# Mutating a minibinder against peptide deformylase

The target was bacterial peptide deformylase: MRILTIKNKKDLSVLRQKLPFFDLSKAKKSELREVIKQMRAAMKAAPGVGLAANQVGRTERLFVAQVPKSRDSTSDEKFYAILNPKIVKLSEGKIIEEEGCLSVPETYGAVPRAEKVVLEGETLEGKKIRIKAWGLLARVFQHEVDHLDGKTFLDRTKEIYKVEADRRR

The starting minibinder was: MEFVLTPEEVKKIFDKFGIKDSDLDEGIKTLYRDKDTDRGFVLFRDEKGRARLKILDHPIYTI

Here is the predicted structure of the unmutated complex.
Amino acid sequence: MRILTIKNKKDLSVLRQKLPFFDLSKAKKSELREVIKQMRAAMKAAPGVGLAANQVGRTERLFVAQVPKSRDSTSDEKFYAILNPKIVKLSEGKIIEEEGCLSVPETYGAVPRAEKVVLEGETLEGKKIRIKAWGLLARVFQHEVDHLDGKTFLDRTKEIYKVEADRRR
Amino acid sequence: MEFVLTPEEVKKIFDKFGIKDSDLDEGIKTLYRDKDTDRGFVLFRDEKGRARLKILDHPIYTI
Repeated sequence: MRILTIKNKKDLSVLRQKLPFFDLSKAKKSELREVIKQMRAAMKAAPGVGLAANQVGRTERLFVAQVPKSRDSTSDEKFYAILNPKIVKLSEGKIIEEEGCLSVPETYGAVPRAEKVVLEGETLEGKKIRIKAWGLLARVFQHEVDHLDGKTFLDRTKEIYKVEADRRR
Repeated sequence: MEFVLTPEEVKKIFDKFGIKDSDLDEGIKTLYRDKDTDRGFVLFRDEKGRARLKILDHPIYTI
């Protein structure tokens, strides 16, 4: 499963598409389960903590995320697969922290995000979910929903950093 | 947190991370990660040509 990048003109066109909400009751759930499995594997191998469907050339409004429950341990991570996500609440205050993106190679930015959000959506099984998130999880949710709306973190900040590889070896 | 670097501090950082002076262009901010410490910093030249270091306080995530 290839992750699309803004450096490719065709990929950029796909990354800029706003993905519509879709009727999960009419979807091929076995196909979506396989897509979600492949997206999780691609996210972890890159590595990253989130991945939206349009970043892999899919047209379903969904994302995956795997985020540490605590800053102190990566072994304590929680996996999310959210279909038809919508942020229904944003806190007024914004926190500026650094983000990179699998689709924006060699680049990070200092990105203002709401500290807290409420996300609504569905599980693959069709169960409605409502998640109150803060901190890193809230940042990931806002980042992934932006992708599904055809946006990247470059649309949210002018404070951009270019990444250089460690050259000591 | 941001600091203006002395020439000796610049030399130490450049040697440790294999950074070339040409890697510091005016207006371009470059992120370096220390693979031994999991810390990141941003290095750039300000409008007066001074090398500046910005230390990043949190783990940096690719989302």

None of these binders was made or tested, so all structures and binding effects are predictions.

## 1. Y32H and K35H

Y32H with K35H left computed binding about level with the starting design, and neither was kept. Binder His32 lay against target Glu164 as the tyrosine had, while position 35 had no stable target contact with either side chain.

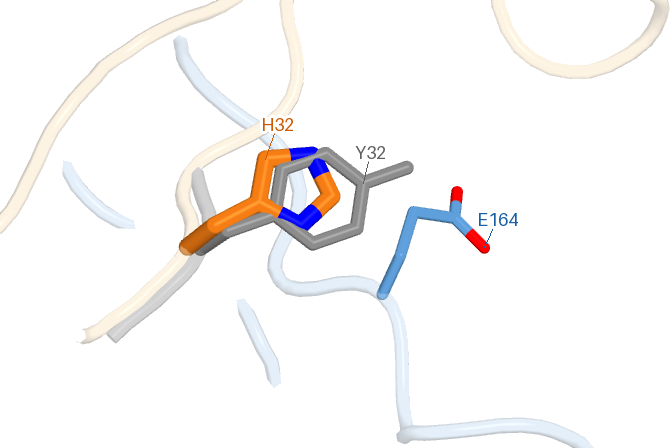
Y32H beside target Glu164, with the old side chain in gray, the new one in orange and the target in blue. The close-ups each come from a single predicted structure, whose polar contacts are dashed; the text counts only contacts that most of the models share.

## 2. H58R and I60L

H58R and I60L were predicted to boost binding, and this variant became the best design so far. Binder His58 had only grazed target Arg71 and Glu97, whereas Arg58 formed a salt bridge with Glu97. Binder Leu60, which branches farther from the backbone than isoleucine, stayed against target Tyr108 and also reached Glu98. Either mutation could have supplied the gain.

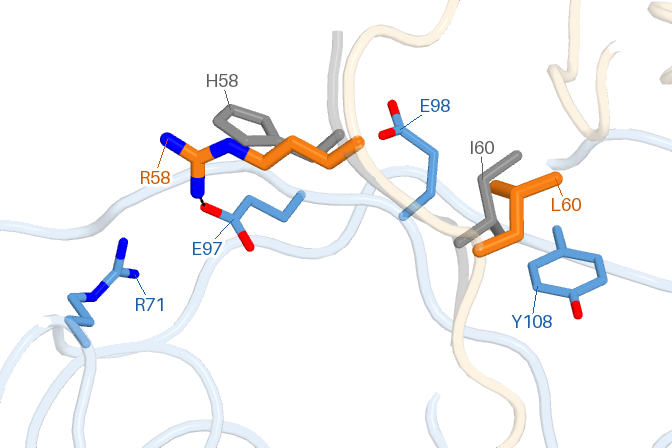
H58R and I60L with target Arg71, Glu97, Glu98 and Tyr108.

## 3. I63F

The predicted effect of I63F was neutral, and it was not retained. The binder's terminal Ile63 sat among target Val49, Glu99, Arg139, Val140 and His143, with a backbone hydrogen bond to Gly100. Phenylalanine preserved all this and added target Leu136, suggesting a pocket with room for a ring but no need for one.

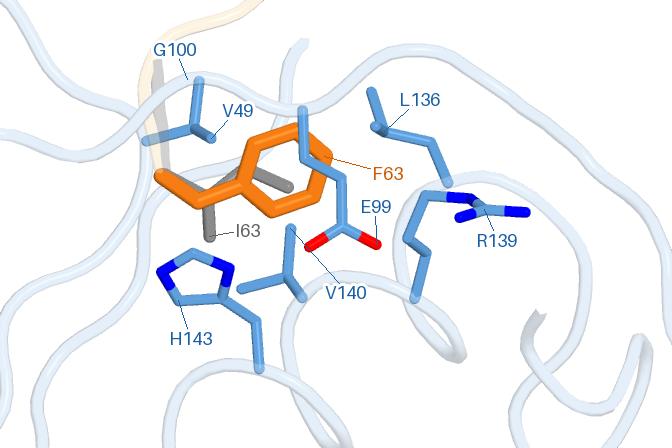
I63F among target Val49, Leu136, Arg139, Val140 and His143.

## 4. F17H, E26K, R58E and Y61F

Computed binding held roughly steady with F17H, E26K, R58E and Y61F, so the best design so far stood. Binder Glu58 lost the salt bridge to target Glu97, and binder His17 lost the packing against target Arg168. Binder Phe61 added contacts with target Pro68 and Arg71, while position 26 stayed out of the interface. The salt bridge was apparently dispensable, unless another mutation offset its loss.

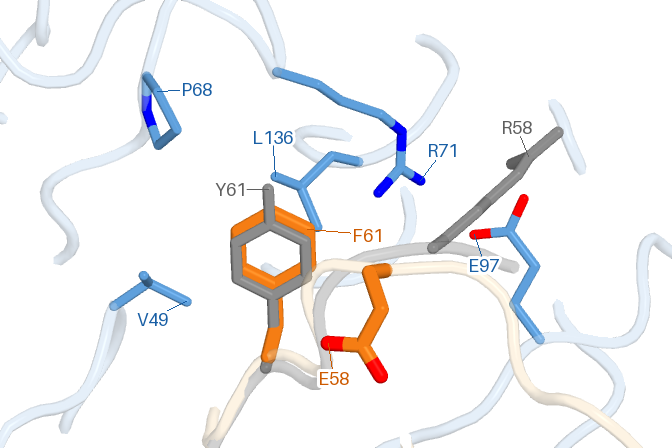
Y61F and R58E with target Val49, Pro68, Arg71, Glu97 and Leu136.

## 5. T30D and I63S

The variant with T30D and I63S was a far poorer predicted binder and was discarded. It could not be placed reliably on the target, so its contacts were unknown. Small, polar Ser63 plausibly underfilled the terminal pocket, and binder Asp30 may have repelled target Glu164, which the threonine had touched.

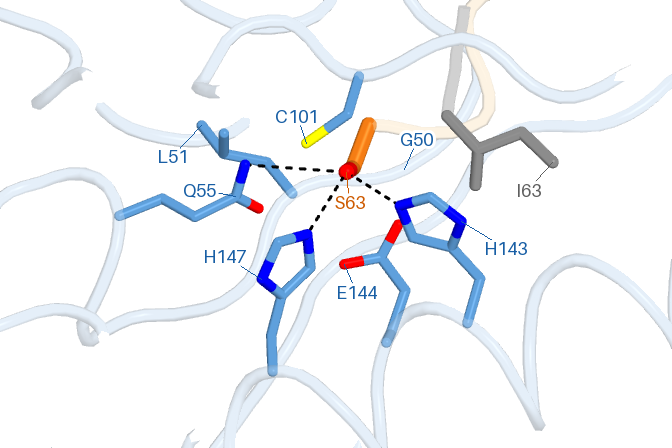
I63S with target Cys101, His143, Glu144 and His147.

## 6. F17N and Y61F

F17N and Y61F made little difference to predicted binding and were set aside. Binder Asn17 gave up the contact with target Arg168. Binder Phe61 kept the packing against target Val49 and Leu136 and the backbone bond to Gly100, so the tyrosine hydroxyl seemed unnecessary here.

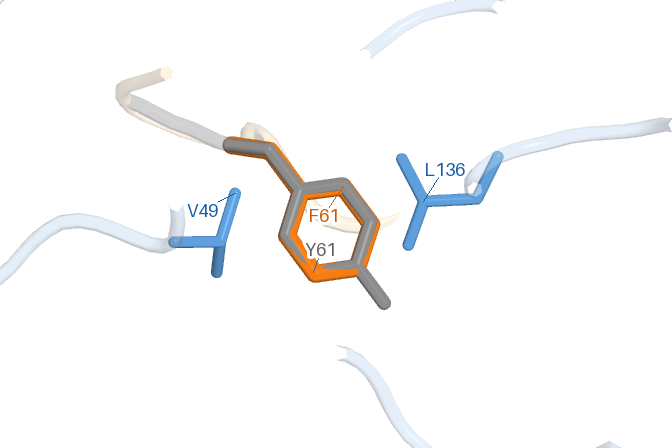
Y61F beside target Val49 and Leu136.

## 7. T30I and A51I

With T30I and A51I, computed binding went up, and both were carried forward. Binder Ile30 rested against target Glu164 as threonine had, and position 51 remained out of contact. Elsewhere, binder Ile63 regained a backbone hydrogen bond to target His143, while binder Lys54 lost its hydrogen bond to target Tyr161. Both mutations lay in strands, which isoleucine favors, so they may have steadied the fold.

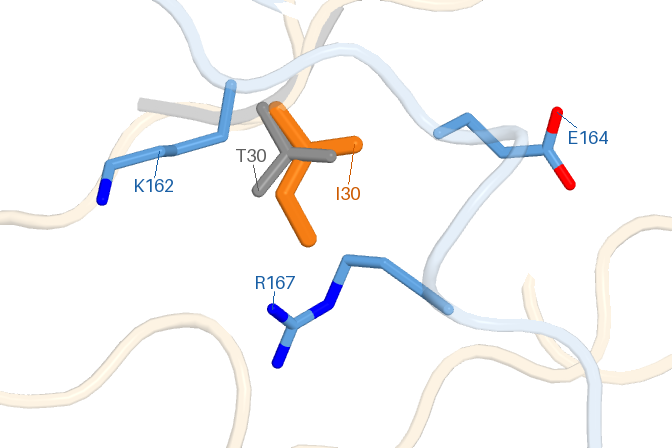
T30I with target Lys162, Glu164 and Arg167.

## 8. P59K

P59K had a positive predicted effect and joined the best design so far. Pro59, in the binder's terminal loop, had made no lasting target contact. Lys59 hydrogen-bonded through its backbone to target Arg71, and binder Tyr61 gained packing and a hydrogen bond with that same residue. Releasing proline's constraint on the backbone may have mattered more than adding a charge.

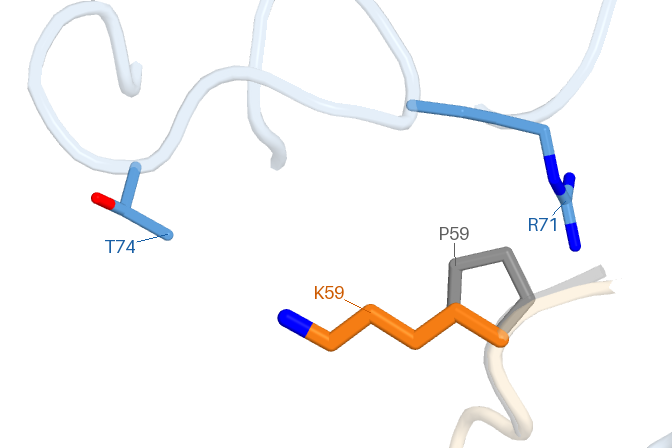
P59K near target Arg71 and Thr74.

## 9. I30T and L60I

The reversions I30T and L60I were predicted to diminish binding and were rejected. Binder Thr30 still touched target Glu164, but binder Ile60 lost target Glu98 and kept only Tyr108. This mirrored variant 2 and hinted that leucine's reach was useful, although position 30 could also have contributed.

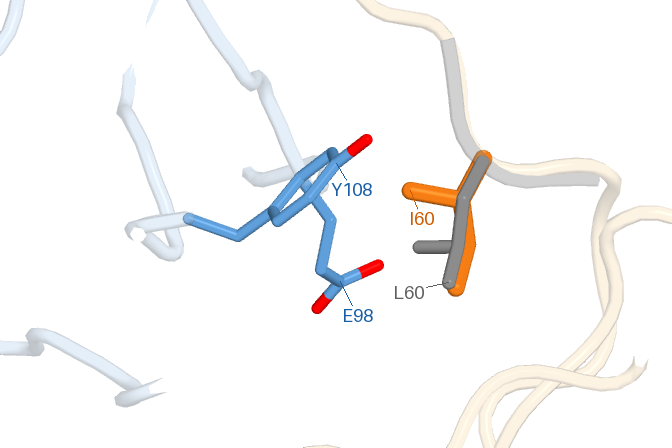
L60I with target Glu98 and Tyr108.

## 10. K29Q and R58K

K29Q with R58K was inferior by the score, and the pair was dropped. Binder Gln29 kept its backbone bond to target Lys162 and its packing against Tyr161 but, being uncharged, lost the salt bridge to Glu159. Binder Arg58 had by now bridged to target Glu98 and bonded to the Ile96 backbone; lysine offered only a salt bridge to Glu97. Either site could account for the decline.

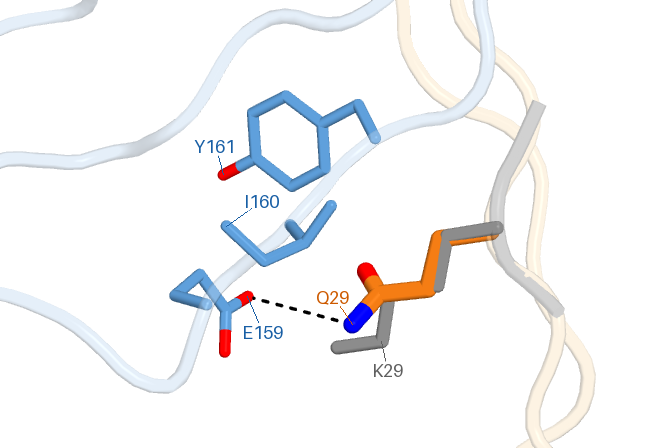
K29Q beside target Glu159, Ile160 and Tyr161.

## 11. K29H and K54A

After K29H and K54A, computed binding went down sharply, and neither was kept. Binder His29 also failed to pair with target Glu159, and binder Ala54 lost a faint contact with target Tyr161. Farther away, binder Lys59 and Tyr61 lost contacts with target Arg71. The missing salt bridge was again a plausible cause, though not an isolated one.

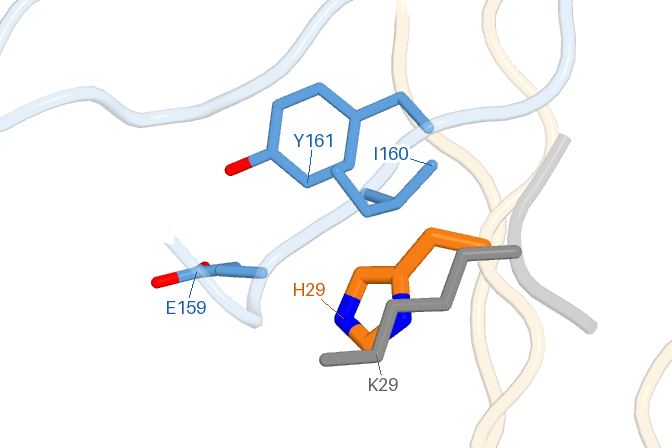
K29H beside target Glu159, Ile160 and Tyr161.

## 12. L31Y and I63V

L31Y and I63V gave a poorer predicted binder, which was not pursued. Binder Tyr31 retained leucine's contacts with target Tyr108 and Val163 and its backbone bonds to Lys162 and Glu164. The binder's shorter Val63 gained a backbone bond to target His143 but no longer reached Arg139, and binder Thr62 lost its hydrogen bond to target Tyr108. An underfilled pocket or crowding at position 31 may have been responsible.

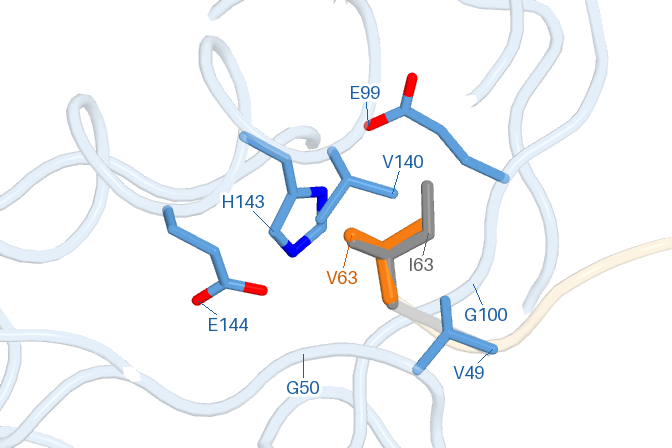
I63V among target Val49, Glu99, Val140 and His143.

## 13. K29W, L31M, R33W and K54S

The predicted effect of K29W, L31M, R33W and K54S was strongly negative, and all were discarded. No dependable model of the complex emerged. Tryptophan could not replace binder Lys29's salt bridge to target Glu159, and the bulky rings may have disturbed the binder strand that paired with the target's backbone.

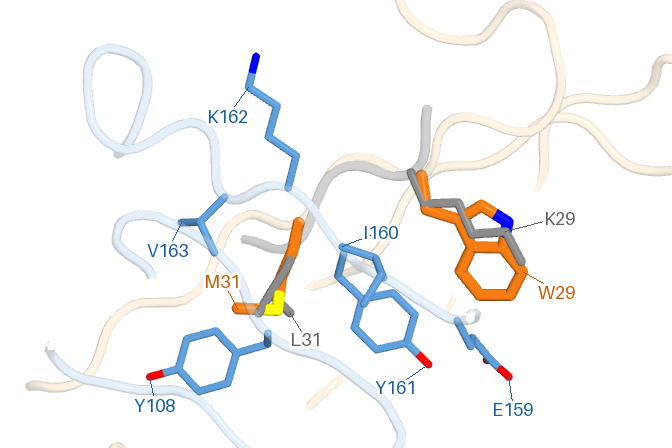
L31M and K29W with target Tyr108, Glu159, Tyr161 and Val163.

## 14. L31Y and T62W

Combining L31Y with T62W was predicted to diminish binding greatly, so the best design so far was unchanged. Binder Tyr31 again kept leucine's contacts. Binder Trp62 stayed against target Cys101 and Leu102 and spread onto Gly100, Thr107 and Tyr108, losing threonine's hydrogen bond to Tyr108. Binder Lys59 and Tyr61 lost their hydrogen bonds to target Arg71, suggesting that the added bulk shifted the loop.

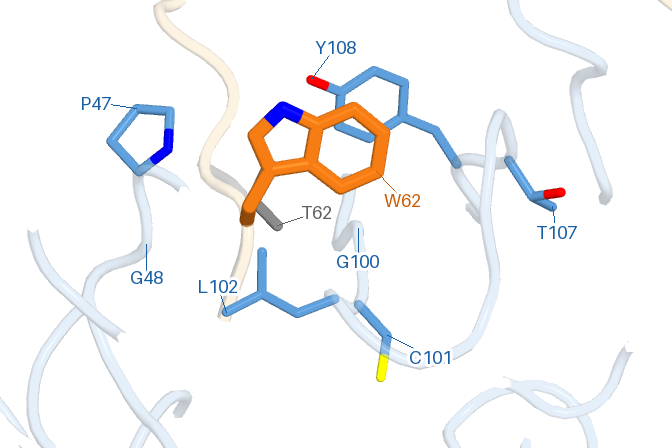
T62W with target Gly100, Cys101, Leu102, Thr107 and Tyr108.

## 15. L53I, R58G, T62I and I63F

The variant carrying L53I, R58G, T62I and I63F was superior by the score and became the best design so far. Binder Ile62 could not hydrogen-bond to target Tyr108, but offered Cys101 and Leu102 a compact, nonpolar partner. Binder Phe63 again reached target Leu136, while Gly58 and Ile53 of the binder had no stable target contacts. Binder Leu31 traded target Val163 for Tyr161, and binder Lys59 lost its bond to target Arg71.

Since I63F alone had been neutral, a better hydrophobic match at position 62 was a reasonable explanation, but no variant tested it separately.

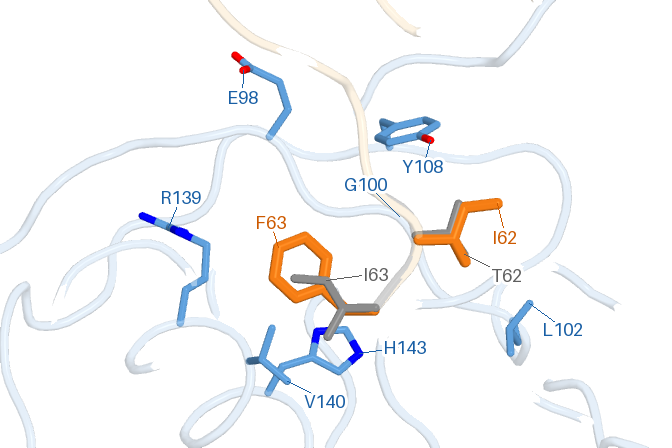
I63F and T62I with target Leu102, Tyr108, Arg139, Val140 and His143.

## 16. G18Q and L31F

G18Q and L31F sent computed binding down steeply and were rejected. Binder Gln18 merely brushed target Arg167. Binder Phe31 exchanged target Tyr161 for Val163 and lost the backbone bond to Glu164, while binder Leu60 lost contact with target Tyr108. The ring may have loosened the backbone pairing, or replacing a loop glycine may have strained the binder.

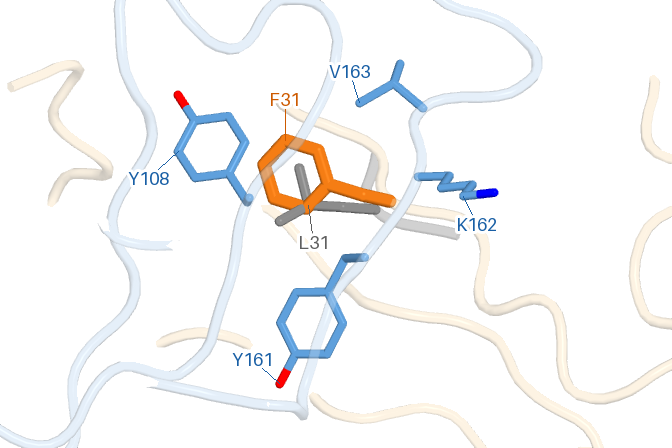
L31F with target Tyr108, Tyr161, Lys162 and Val163.

## 17. F3I and R33H

F3I with R33H produced a much poorer predicted binder, and neither was adopted. Binder position 3 had no stable target contact before or after, and position 33 only skimmed target Tyr108 in both cases. The contacts did not explain the loss, though Phe3 may have supported the binder's own fold.

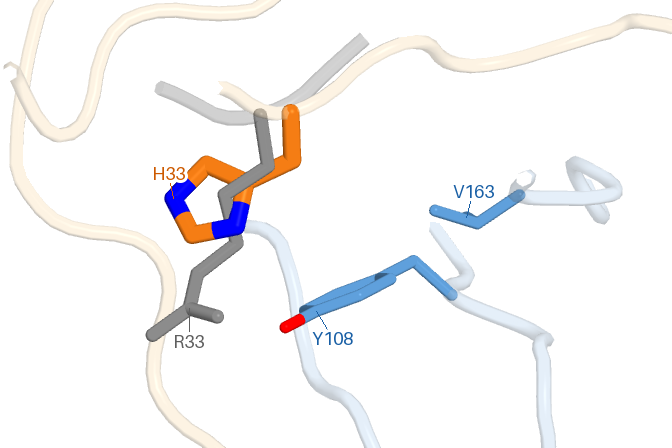
R33H near target Tyr108 and Val163.

## What this target wants from a binder

The overall best was variant 15, a far better predicted binder than the start: MEFVLTPEEVKKIFDKFGIKDSDLDEGIKILYRDKDTDRGFVLFRDEKGRIRIKILDGKLYIF

It differed from the start by T30I, A51I, L53I, H58G, P59K, I60L, T62I and I63F.

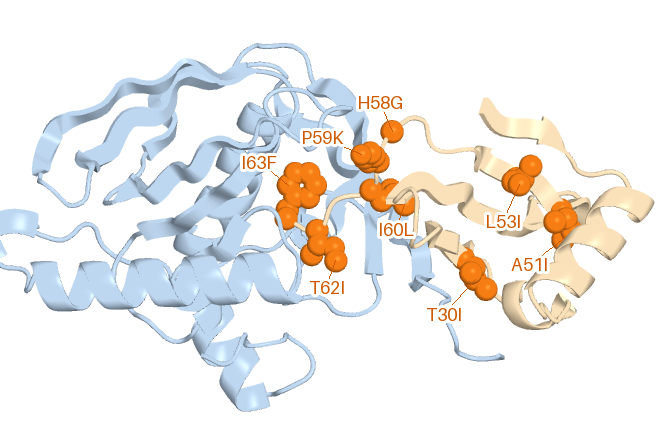
The whole final complex, with the target in pale blue, the binder in pale orange and the side chains that differ from the start as orange spheres.

The predictions favored two binder segments, both anchored by backbone hydrogen bonds. In the terminal loop, they favored leucine at 60 against target Glu98 and Tyr108, an aromatic ring at 61 against Val49 and Leu136, and a compact branched residue at 62 against Cys101 and Leu102. Position 63 suited isoleucine or phenylalanine, in the pocket lined by target Val49, Arg139, Val140 and His143. Lysine was preferred to proline at 59, whereas a charge at 58 was optional.

In the binder strand paired with target Lys162 and Glu164, the predictions favored lysine at 29 opposite target Glu159, isoleucine at 30 and leucine at 31.

They disfavored variants with an aromatic ring at 31, tryptophan at 62, a small residue at 63, or a replacement for binder Lys29, Phe3, Gly18 or Arg33. Each of those warnings came from combined mutations, so the individual costs remained uncertain.